# A nanobody against a Planctomycetota response regulator

The target was a two-component system response regulator from Planctomycetota, possibly one domain of the full protein: MNSKKILIIDDEPDILWLTSLMLGKAGYEILTADSGRDVFEIIQNQKPDLLLIDLILPVIYGNWLCKQIKSSEEFKHIPIILFTAYHDIMTAEKAKSLGADGFITKPFEAKELIAKIDNILSESAAL

The starting binder was a nanobody (VHH): QVQLQESGGGLVQPGGSLRLSCAASGTIFDLIYLGWYRQAPGKERELVASILRRGKASYAESVEGRFTISRDNVKNTLYLQMNSLKPEDTAMYYCRDYYDGSWGQGTQVTVSS

Backbone model:
């Protein structure tokens, strides 16, 4: 059982619900936010081990949020996976340029999501 | 356990229309995110369209503007309305549930003159 805490930031309720079910079944503790507005407060108070950030959020784009987190001395250590829509142009190079540690394309498979998270969390723990 | 059954495929002339159906059974958790895929002979399965329970849909670039995905959450049925069909739309069409990763058996669509 994973005891790791994952913050999911996505404005689509069905995605928040689906990812919470998938990751909860895998043993993760799940936090959700439907916007970027309070993310820094949530990170400070809840100390998630990994962030899943939707690329398109209301008010604040997820790529901007990713860069802000990675610019913070306090929070830059937290791994970030970007959610991207099927039609978005996202590559490993683009994700890295934003400071993200990986990305997941929507629609996504439970196995793909869990494997990406497991791999990134294992690499972070080794450092 | 999710069970998926496609229907509505057939032979149609270029420019014609077809409406595919997928009867789905499962728990509410199994039916949050559904999609249509297709596989042409000698090619890998490719995403055609996907839809969330509340109706937000996404489309492959090759079908956008011609195909419409929809769902009836009372009947637990997924639809694909296919208009302006082209020979390159010829494929076996599958519905999919993303929670369990389940697939239907498929329904053949053939577009030829």
């Amino acid at each position: 059982m994973n005891s790791k805490k994952i913050l999911i930031i996505d404005d689509e309720p069905d995605i928040l619900w689906l990812t919470s079910l998938m990751l909860g079944k895998a043993g993760y503790e799940i936090l959700t936010a439907d916007s970027g507005r309070d993310v820094f407060e949530i990170i400070q108070n809840q100390k998630p081990d990994l962030l899943l950030i939707d690329l398109i959020l209301p008010v604040i784009y997820g790529n901007w949020l990713c860069k802000q987190i990675k610019s913070s001395e306090e929070f830059k250590h937290i791994p970030i996976i970007l959610f991207t829509a099927y039609h978005d142009i996202m590559t490993a190079e683009k994700a890295k340029s934003l400071g993200a540690d990986g990305f997941i394309t929507k629609p996504f498979e439970a196995k793909e999501l869990i494997a990406k998270i497991d791999n990134i969390l294992s690499e972070s723990a080794a450092l | 356990q999710v069970q998926l059954q496609e229907s509505g495929g057939g032979l149609v002339q270029p420019g014609g229309s077809l409406r595919l159906s997928c009867a789905a059974s499962g728990t509410i958790f199994d039916l949050i995110y559904l999609g249509w895929y297709r596989q042409a002979p000698g090619k890998e399965r490719e995403l055609v369209a996907s839809i969330l329970r509340r109706g937000k849909a996404s489309y492959a670039e090759s079908v956008e503007g011609r195909f419409t995905i929809s769902r009836d959450n009372v009947k637990n049925t997924l639809y694909l309305q296919m208009n302006s069909l082209k020979p390159e739309d010829t494929a076996m069409y599958y519905c999919r549930d993303y929670y369990d990763g389940s697939w239907g058996q498929g329904t053949q669509v053939t577009v030829s003159s």

The target site combined a largely hydrophobic helical face (Ile15, Trp17, Leu18, Leu21, Met22), an acidic edge (Glu12, Asp14), and loops carrying Tyr86, His87 and Lys106 to Glu109. All structures and binding outcomes here were computed, not measured.

Numbering runs sequentially along each chain, without an antibody scheme. Every substitution was in the binder, and each mutant was built on and compared with the baseline, the best design up to that point.

## The helical face and its borders

Applied to the starting binder, p.Ile28Val/p.Ile32Trp/p.Tyr99Gly was predicted to be highly detrimental to binding. Binder Ile28 had rested on target Trp17, Ile32 on target Asp14, Trp17 and Leu18, and Tyr99 on target Leu18, Leu21 and Met22. The mutant had no reliable pose. Glycine removed a ring from the hydrophobic face and tryptophan may have crowded it, but their effects could not be separated.

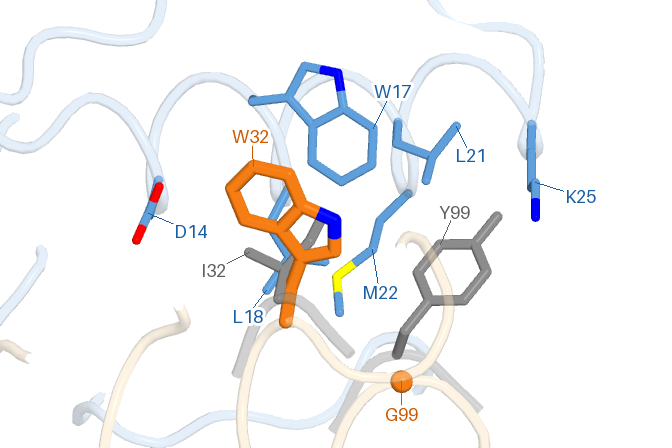
Binder p.Ile32Trp/p.Tyr99Gly near target Trp17, Leu18 and Met22, with old side chains gray, new ones orange and target residues blue. Dashes in these pictures mark polar contacts in a single prediction; only those that persist from model to model count as bonds in the text.

With p.Arg53Ser/p.Tyr59Phe/p.Tyr99Trp, predicted binding worsened sharply, and no convincing complex emerged. Binder Arg53 had lain against target Trp17 and made a backbone hydrogen bond to Asp14, while binder Tyr59 had made one to target His87. Position 99 stayed aromatic but grew. No single substitution could be blamed.

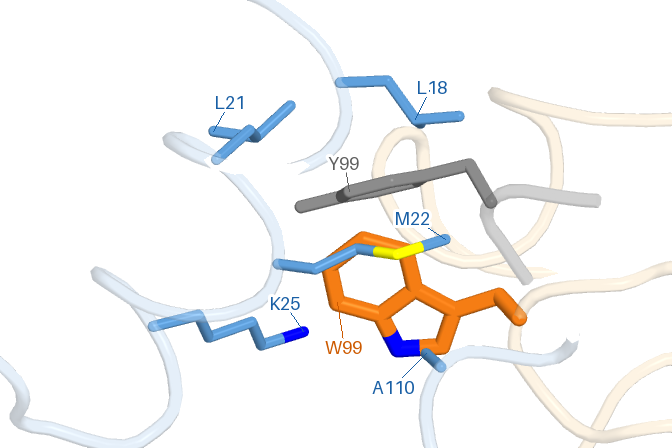
Binder p.Tyr99Trp with target Leu18, Leu21, Met22 and Lys25.

According to the prediction, p.Leu52Lys/p.Ser58Trp/p.Tyr59Ser made the binder much worse at holding the target. Binder Leu52 had nestled against target Glu12, Asp14 and Ile15, with Ser58 and Tyr59 beside target His87. The mutant could not be placed with confidence. Lysine might seem suited to an acidic edge, but it may have sacrificed nonpolar packing.

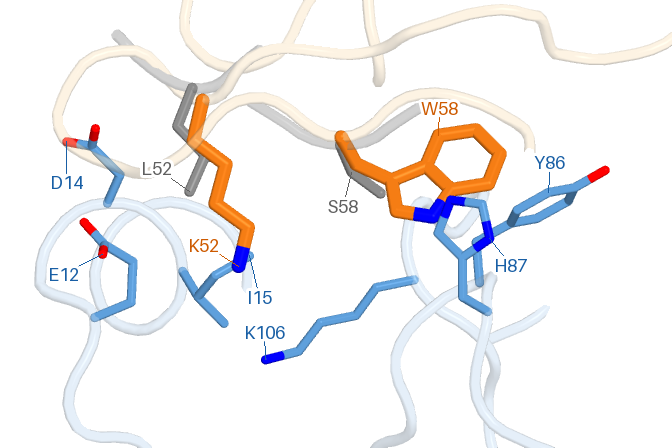
Binder p.Leu52Lys/p.Ser58Trp, overlaid on the baseline pose, with target Glu12, Asp14, Ile15 and His87.

The computed effect of p.Tyr33Arg on binding was strongly unfavorable. Binder Tyr33 had spanned target Ile15, Leu18 and Pro107, and arginine alone left the pose uncertain. Burying a charge among these nonpolar residues was probably costly.

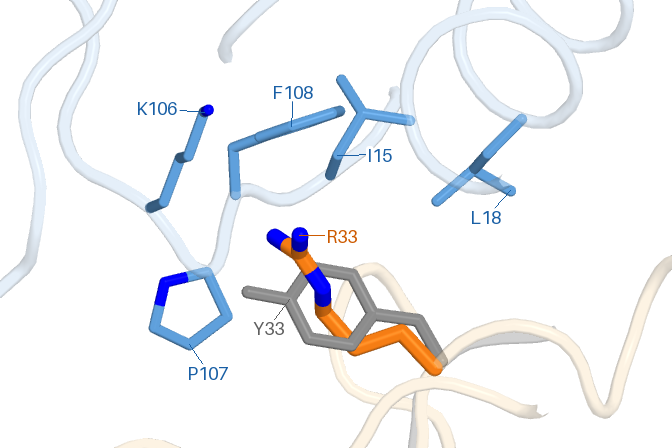
Binder p.Tyr33Arg, overlaid on the baseline pose, with target Ile15, Leu18 and Pro107.

## The rim of the site

The binder carrying p.Phe29Ser/p.Ser58Asn/p.Tyr59Leu showed a predicted gain in affinity and became the baseline. Binder Phe29 had leaned on target Trp17 and Leu21, whereas serine only grazed Leu18 and Leu21. Binder Asn58 brushed target Ala85 and His87, and Leu59 did not steadily keep the backbone bond to His87. These sparser contacts did not explain the gain, but the two rings were evidently dispensable in this combination.

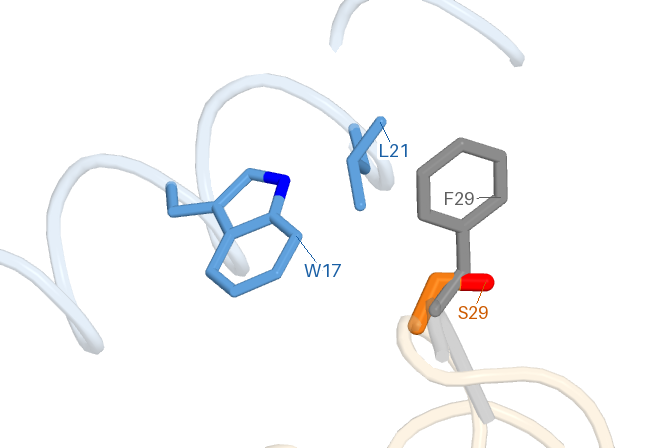
Binder p.Phe29Ser with target Trp17 and Leu21.

Placed in that baseline, p.Ala57Thr left predicted binding about where it was. Neither residue at this CDR2 position made lasting contact with the target, and the substitution was not kept.

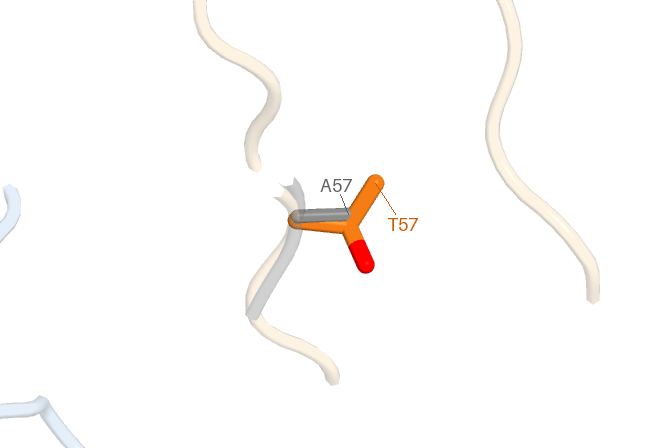
Binder p.Ala57Thr, with no target residue near enough to draw.

## CDR3 and the loops around it

The pair p.Asp30Gly/p.Tyr99Trp was predicted to benefit binding, and both were carried forward. Binder Trp99 kept tyrosine's contacts with target Leu18, Leu21 and Met22 and also reached Lys25. Neighboring binder Tyr98 gained packing against target Phe108 and a backbone-to-backbone hydrogen bond with Ala110. The larger ring plausibly covered the helix better, although tryptophan had also appeared in a much poorer mutant. Position 30 had no stable contact before or after, but an indirect contribution remained possible.

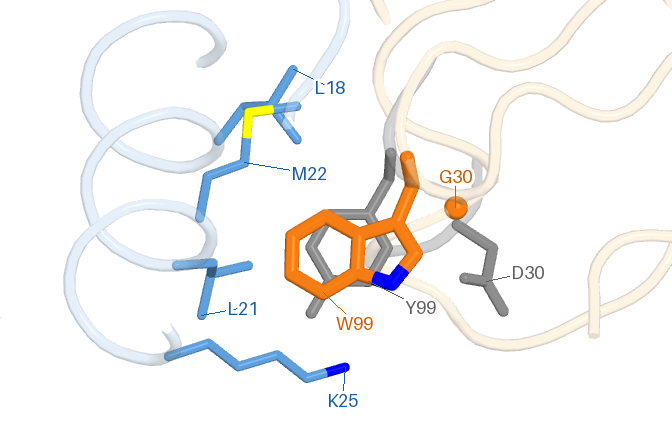
Binder p.Asp30Gly/p.Tyr99Trp with target Leu18, Leu21, Met22 and Lys25.

Modelled binding fell steeply with p.Lys56Pro/p.Leu59Gln/p.Tyr98Phe. Binder Phe98 kept target Pro107 but lost Phe108 and the bond to Ala110. Binder Leu59 had by then shown the backbone bond to target His87, which glutamine lacked. Closer packing of binder Pro56 on target Glu12, and of binder Ser29 on target Trp17, did not compensate. Since backbone bonds were lost, the loops had probably shifted.

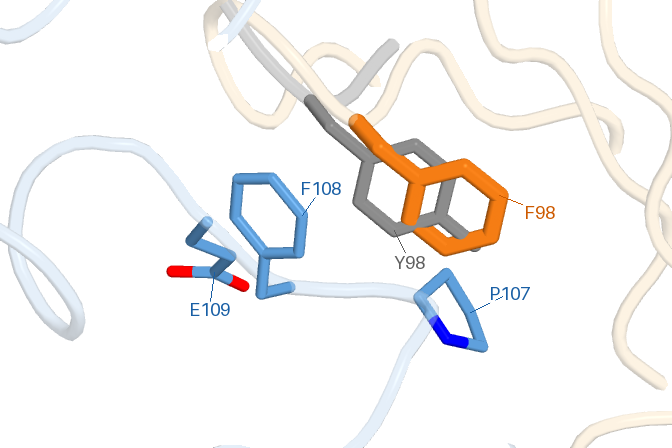
Binder p.Tyr98Phe with target Pro107, Phe108 and Glu109.

## The center and its acidic neighbors

The prediction for p.Ile32His/p.Tyr33Phe/p.Leu52Ile was a far poorer hold on the target, with no dependable pose. All three binder positions had packed along target Glu12 to Leu18. Histidine brought polarity near target Trp17 and Leu18, phenylalanine dropped a hydroxyl, and isoleucine moved a branch toward the backbone. Any of these could have contributed.

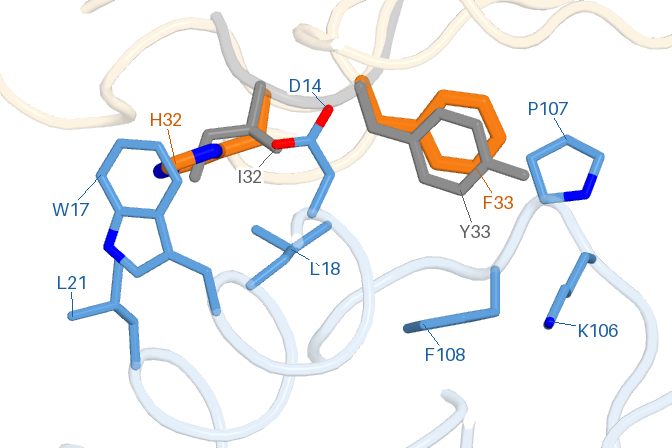
Binder p.Ile32His/p.Tyr33Phe, overlaid on the baseline pose, with target Asp14, Trp17, Leu18 and Pro107.

On its own, p.Arg54Lys had an unfavorable computed effect on binding. Binder Lys54 retained the backbone bond and packing with target Asp14, but lost arginine's salt bridge to it and the contact with Pro13. Positive charge alone was apparently insufficient, perhaps because arginine's broad, flat end fitted better.

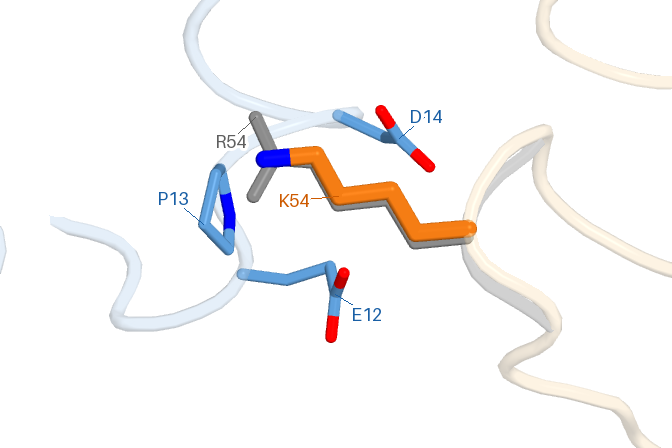
Binder p.Arg54Lys with target Glu12, Pro13 and Asp14.

Relative to the baseline, p.Ile32Leu brought a predicted loss of affinity. Binder Leu32 still met target Trp17 and Leu18 but no longer Asp14, and binder Trp99 lost target Lys25. Because the two side chains are isomers, shape probably mattered more than hydrophobicity.

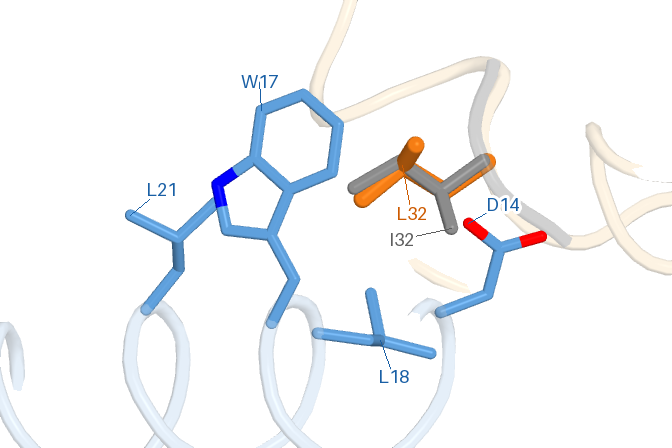
Binder p.Ile32Leu with target Asp14, Trp17 and Leu18.

Introducing p.Arg96His shifted predicted binding favorably, and this mutant became the baseline. Binder Arg96 had formed a salt bridge with target Glu109, whereas histidine hydrogen-bonded to it and packed against it. A compact ring may have suited this loop better than a long, flexible cation.

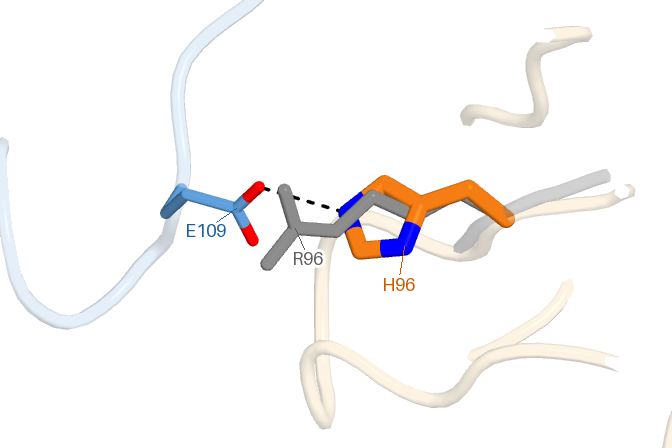
Binder p.Arg96His with target Glu109.

## From the Asp14 edge to the Pro107 loop

The combination p.Arg54Trp/p.Tyr98Leu was predicted to harm binding severely, and its placement was unresolved. In this baseline, binder Arg54 had packed against target Pro13 and Asp14, with a backbone bond to the latter. Binder Tyr98 had covered target Pro107, Phe108 and Glu109 and bonded to Ala110. Changing both probably disturbed two separate anchors.

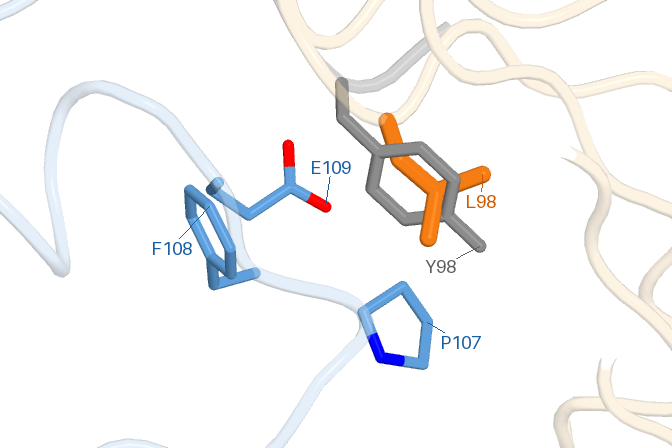
Binder p.Tyr98Leu, overlaid on the baseline pose, with target Pro107, Phe108 and Glu109.

With p.Tyr33Phe alone, predicted binding worsened. Binder Phe33 touched target Leu18 and Pro107 just as tyrosine had, so the contacts offered no explanation. The hydroxyl appeared to matter, though no partner for it was identified.

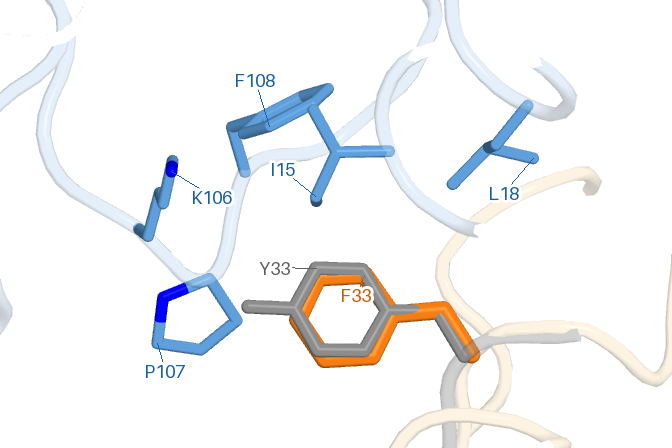
Binder p.Tyr33Phe with target Leu18 and Pro107.

By the prediction, p.Ser50Arg/p.Leu52Met/p.Arg54Lys left the binder far less able to hold the target, and no trustworthy pose remained. Binder Ser50 had sat against target Pro107, where arginine may have been too bulky, and methionine altered the shape facing target Glu12, Asp14 and Ile15. Lysine at 54 had already been unfavorable alone.

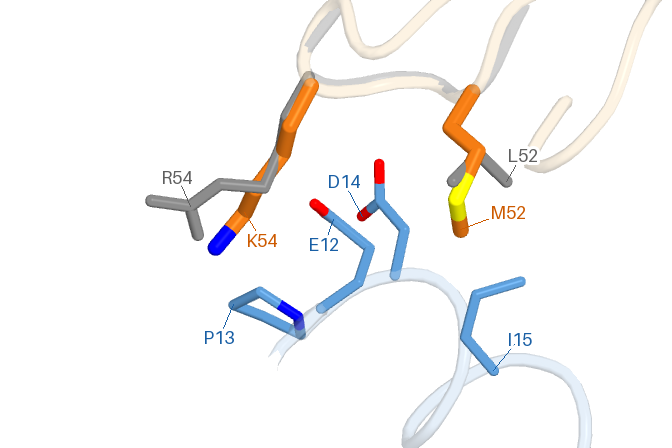
Binder p.Leu52Met/p.Arg54Lys, overlaid on the baseline pose, with target Glu12, Pro13, Asp14 and Ile15.

The modelled effect of p.Arg54Asn/p.Tyr98Leu was markedly unfavorable, again without a settled pose. Small, polar asparagine beside target Asp14 fared much as tryptophan had. Both mutants also lacked the binder's ring over target Pro107, so the two positions could not be weighed separately.

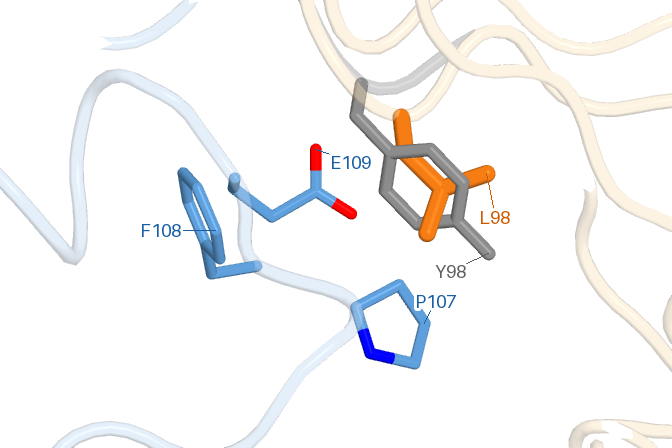
Binder p.Tyr98Leu, overlaid on the baseline pose, beside target Pro107 to Glu109.

The mutant p.Tyr33Leu/p.Arg54Val/p.Lys56Glu showed a large predicted loss of affinity and no credible binding mode. It removed the binder's ring between target Leu18 and Pro107 and its arginine at target Asp14. Binder Lys56 had only skimmed target Glu12, but glutamate there may have added repulsion.

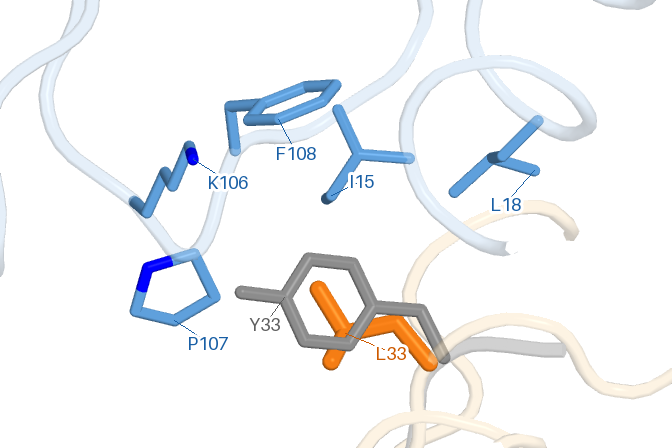
Binder p.Tyr33Leu, overlaid on the baseline pose, with target Ile15, Leu18 and Pro107.

Placed in the baseline, p.Leu52Val shifted predicted binding sharply downward. Binder Val52 reached target Ile15 but not Glu12 or Asp14. Binder Arg53 also lost its backbone bond to target Asp14, and binder His96 its packing on target Glu109. Leucine's length and shape seemed to help seat the whole interface.

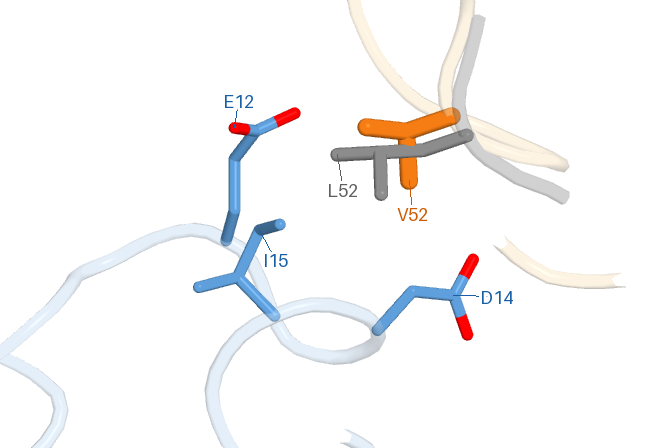
Binder p.Leu52Val with target Glu12, Asp14 and Ile15.

## The resulting interface

The best design carried p.Phe29Ser/p.Asp30Gly/p.Ser58Asn/p.Tyr59Leu/p.Arg96His/p.Tyr99Trp. It had a confidently modelled interface and was predicted to bind far better than the starting nanobody.

Its sequence was: QVQLQESGGGLVQPGGSLRLSCAASGTISGLIYLGWYRQAPGKERELVASILRRGKANLAESVEGRFTISRDNVKNTLYLQMNSLKPEDTAMYYCHDYWDGSWGQGTQVTVSS

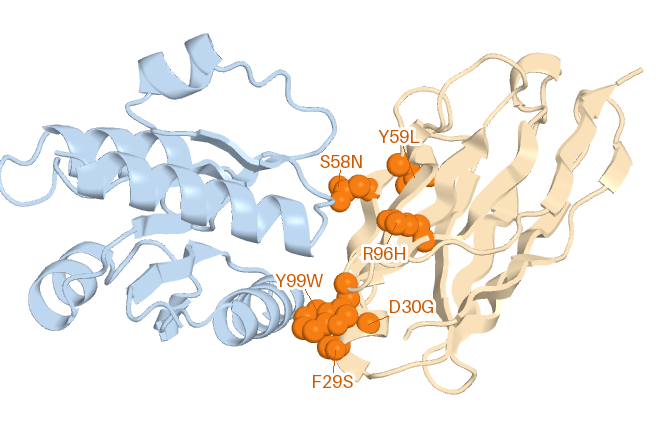
The whole final complex, with the target pale blue, the binder pale orange and side chains differing from the start as orange spheres.

The predictions favored a closely fitted hydrophobic center: binder Ile32 against target Trp17 and Leu18, Tyr33 between target Leu18 and Pro107, and Leu52 against target Glu12, Asp14 and Ile15. At the acidic residues, they preferred binder Arg54 to lysine beside target Asp14, and binder His96 to arginine beside target Glu109.

With less direct evidence, they favored binder Trp99 along target Leu18 to Lys25, and Tyr98 over target Pro107 to Glu109. Backbone bonds to target Asp14, His87 and Ala110 accompanied this packing, while binder positions 29, 30 and 57 to 59 tolerated some change.

The predictions argued against a charge at binder position 33, a shorter side chain at 52, and even conservative swaps at 32, 33 and 54. Removing the arginine at 54 together with the tyrosine at 98 was also disfavored.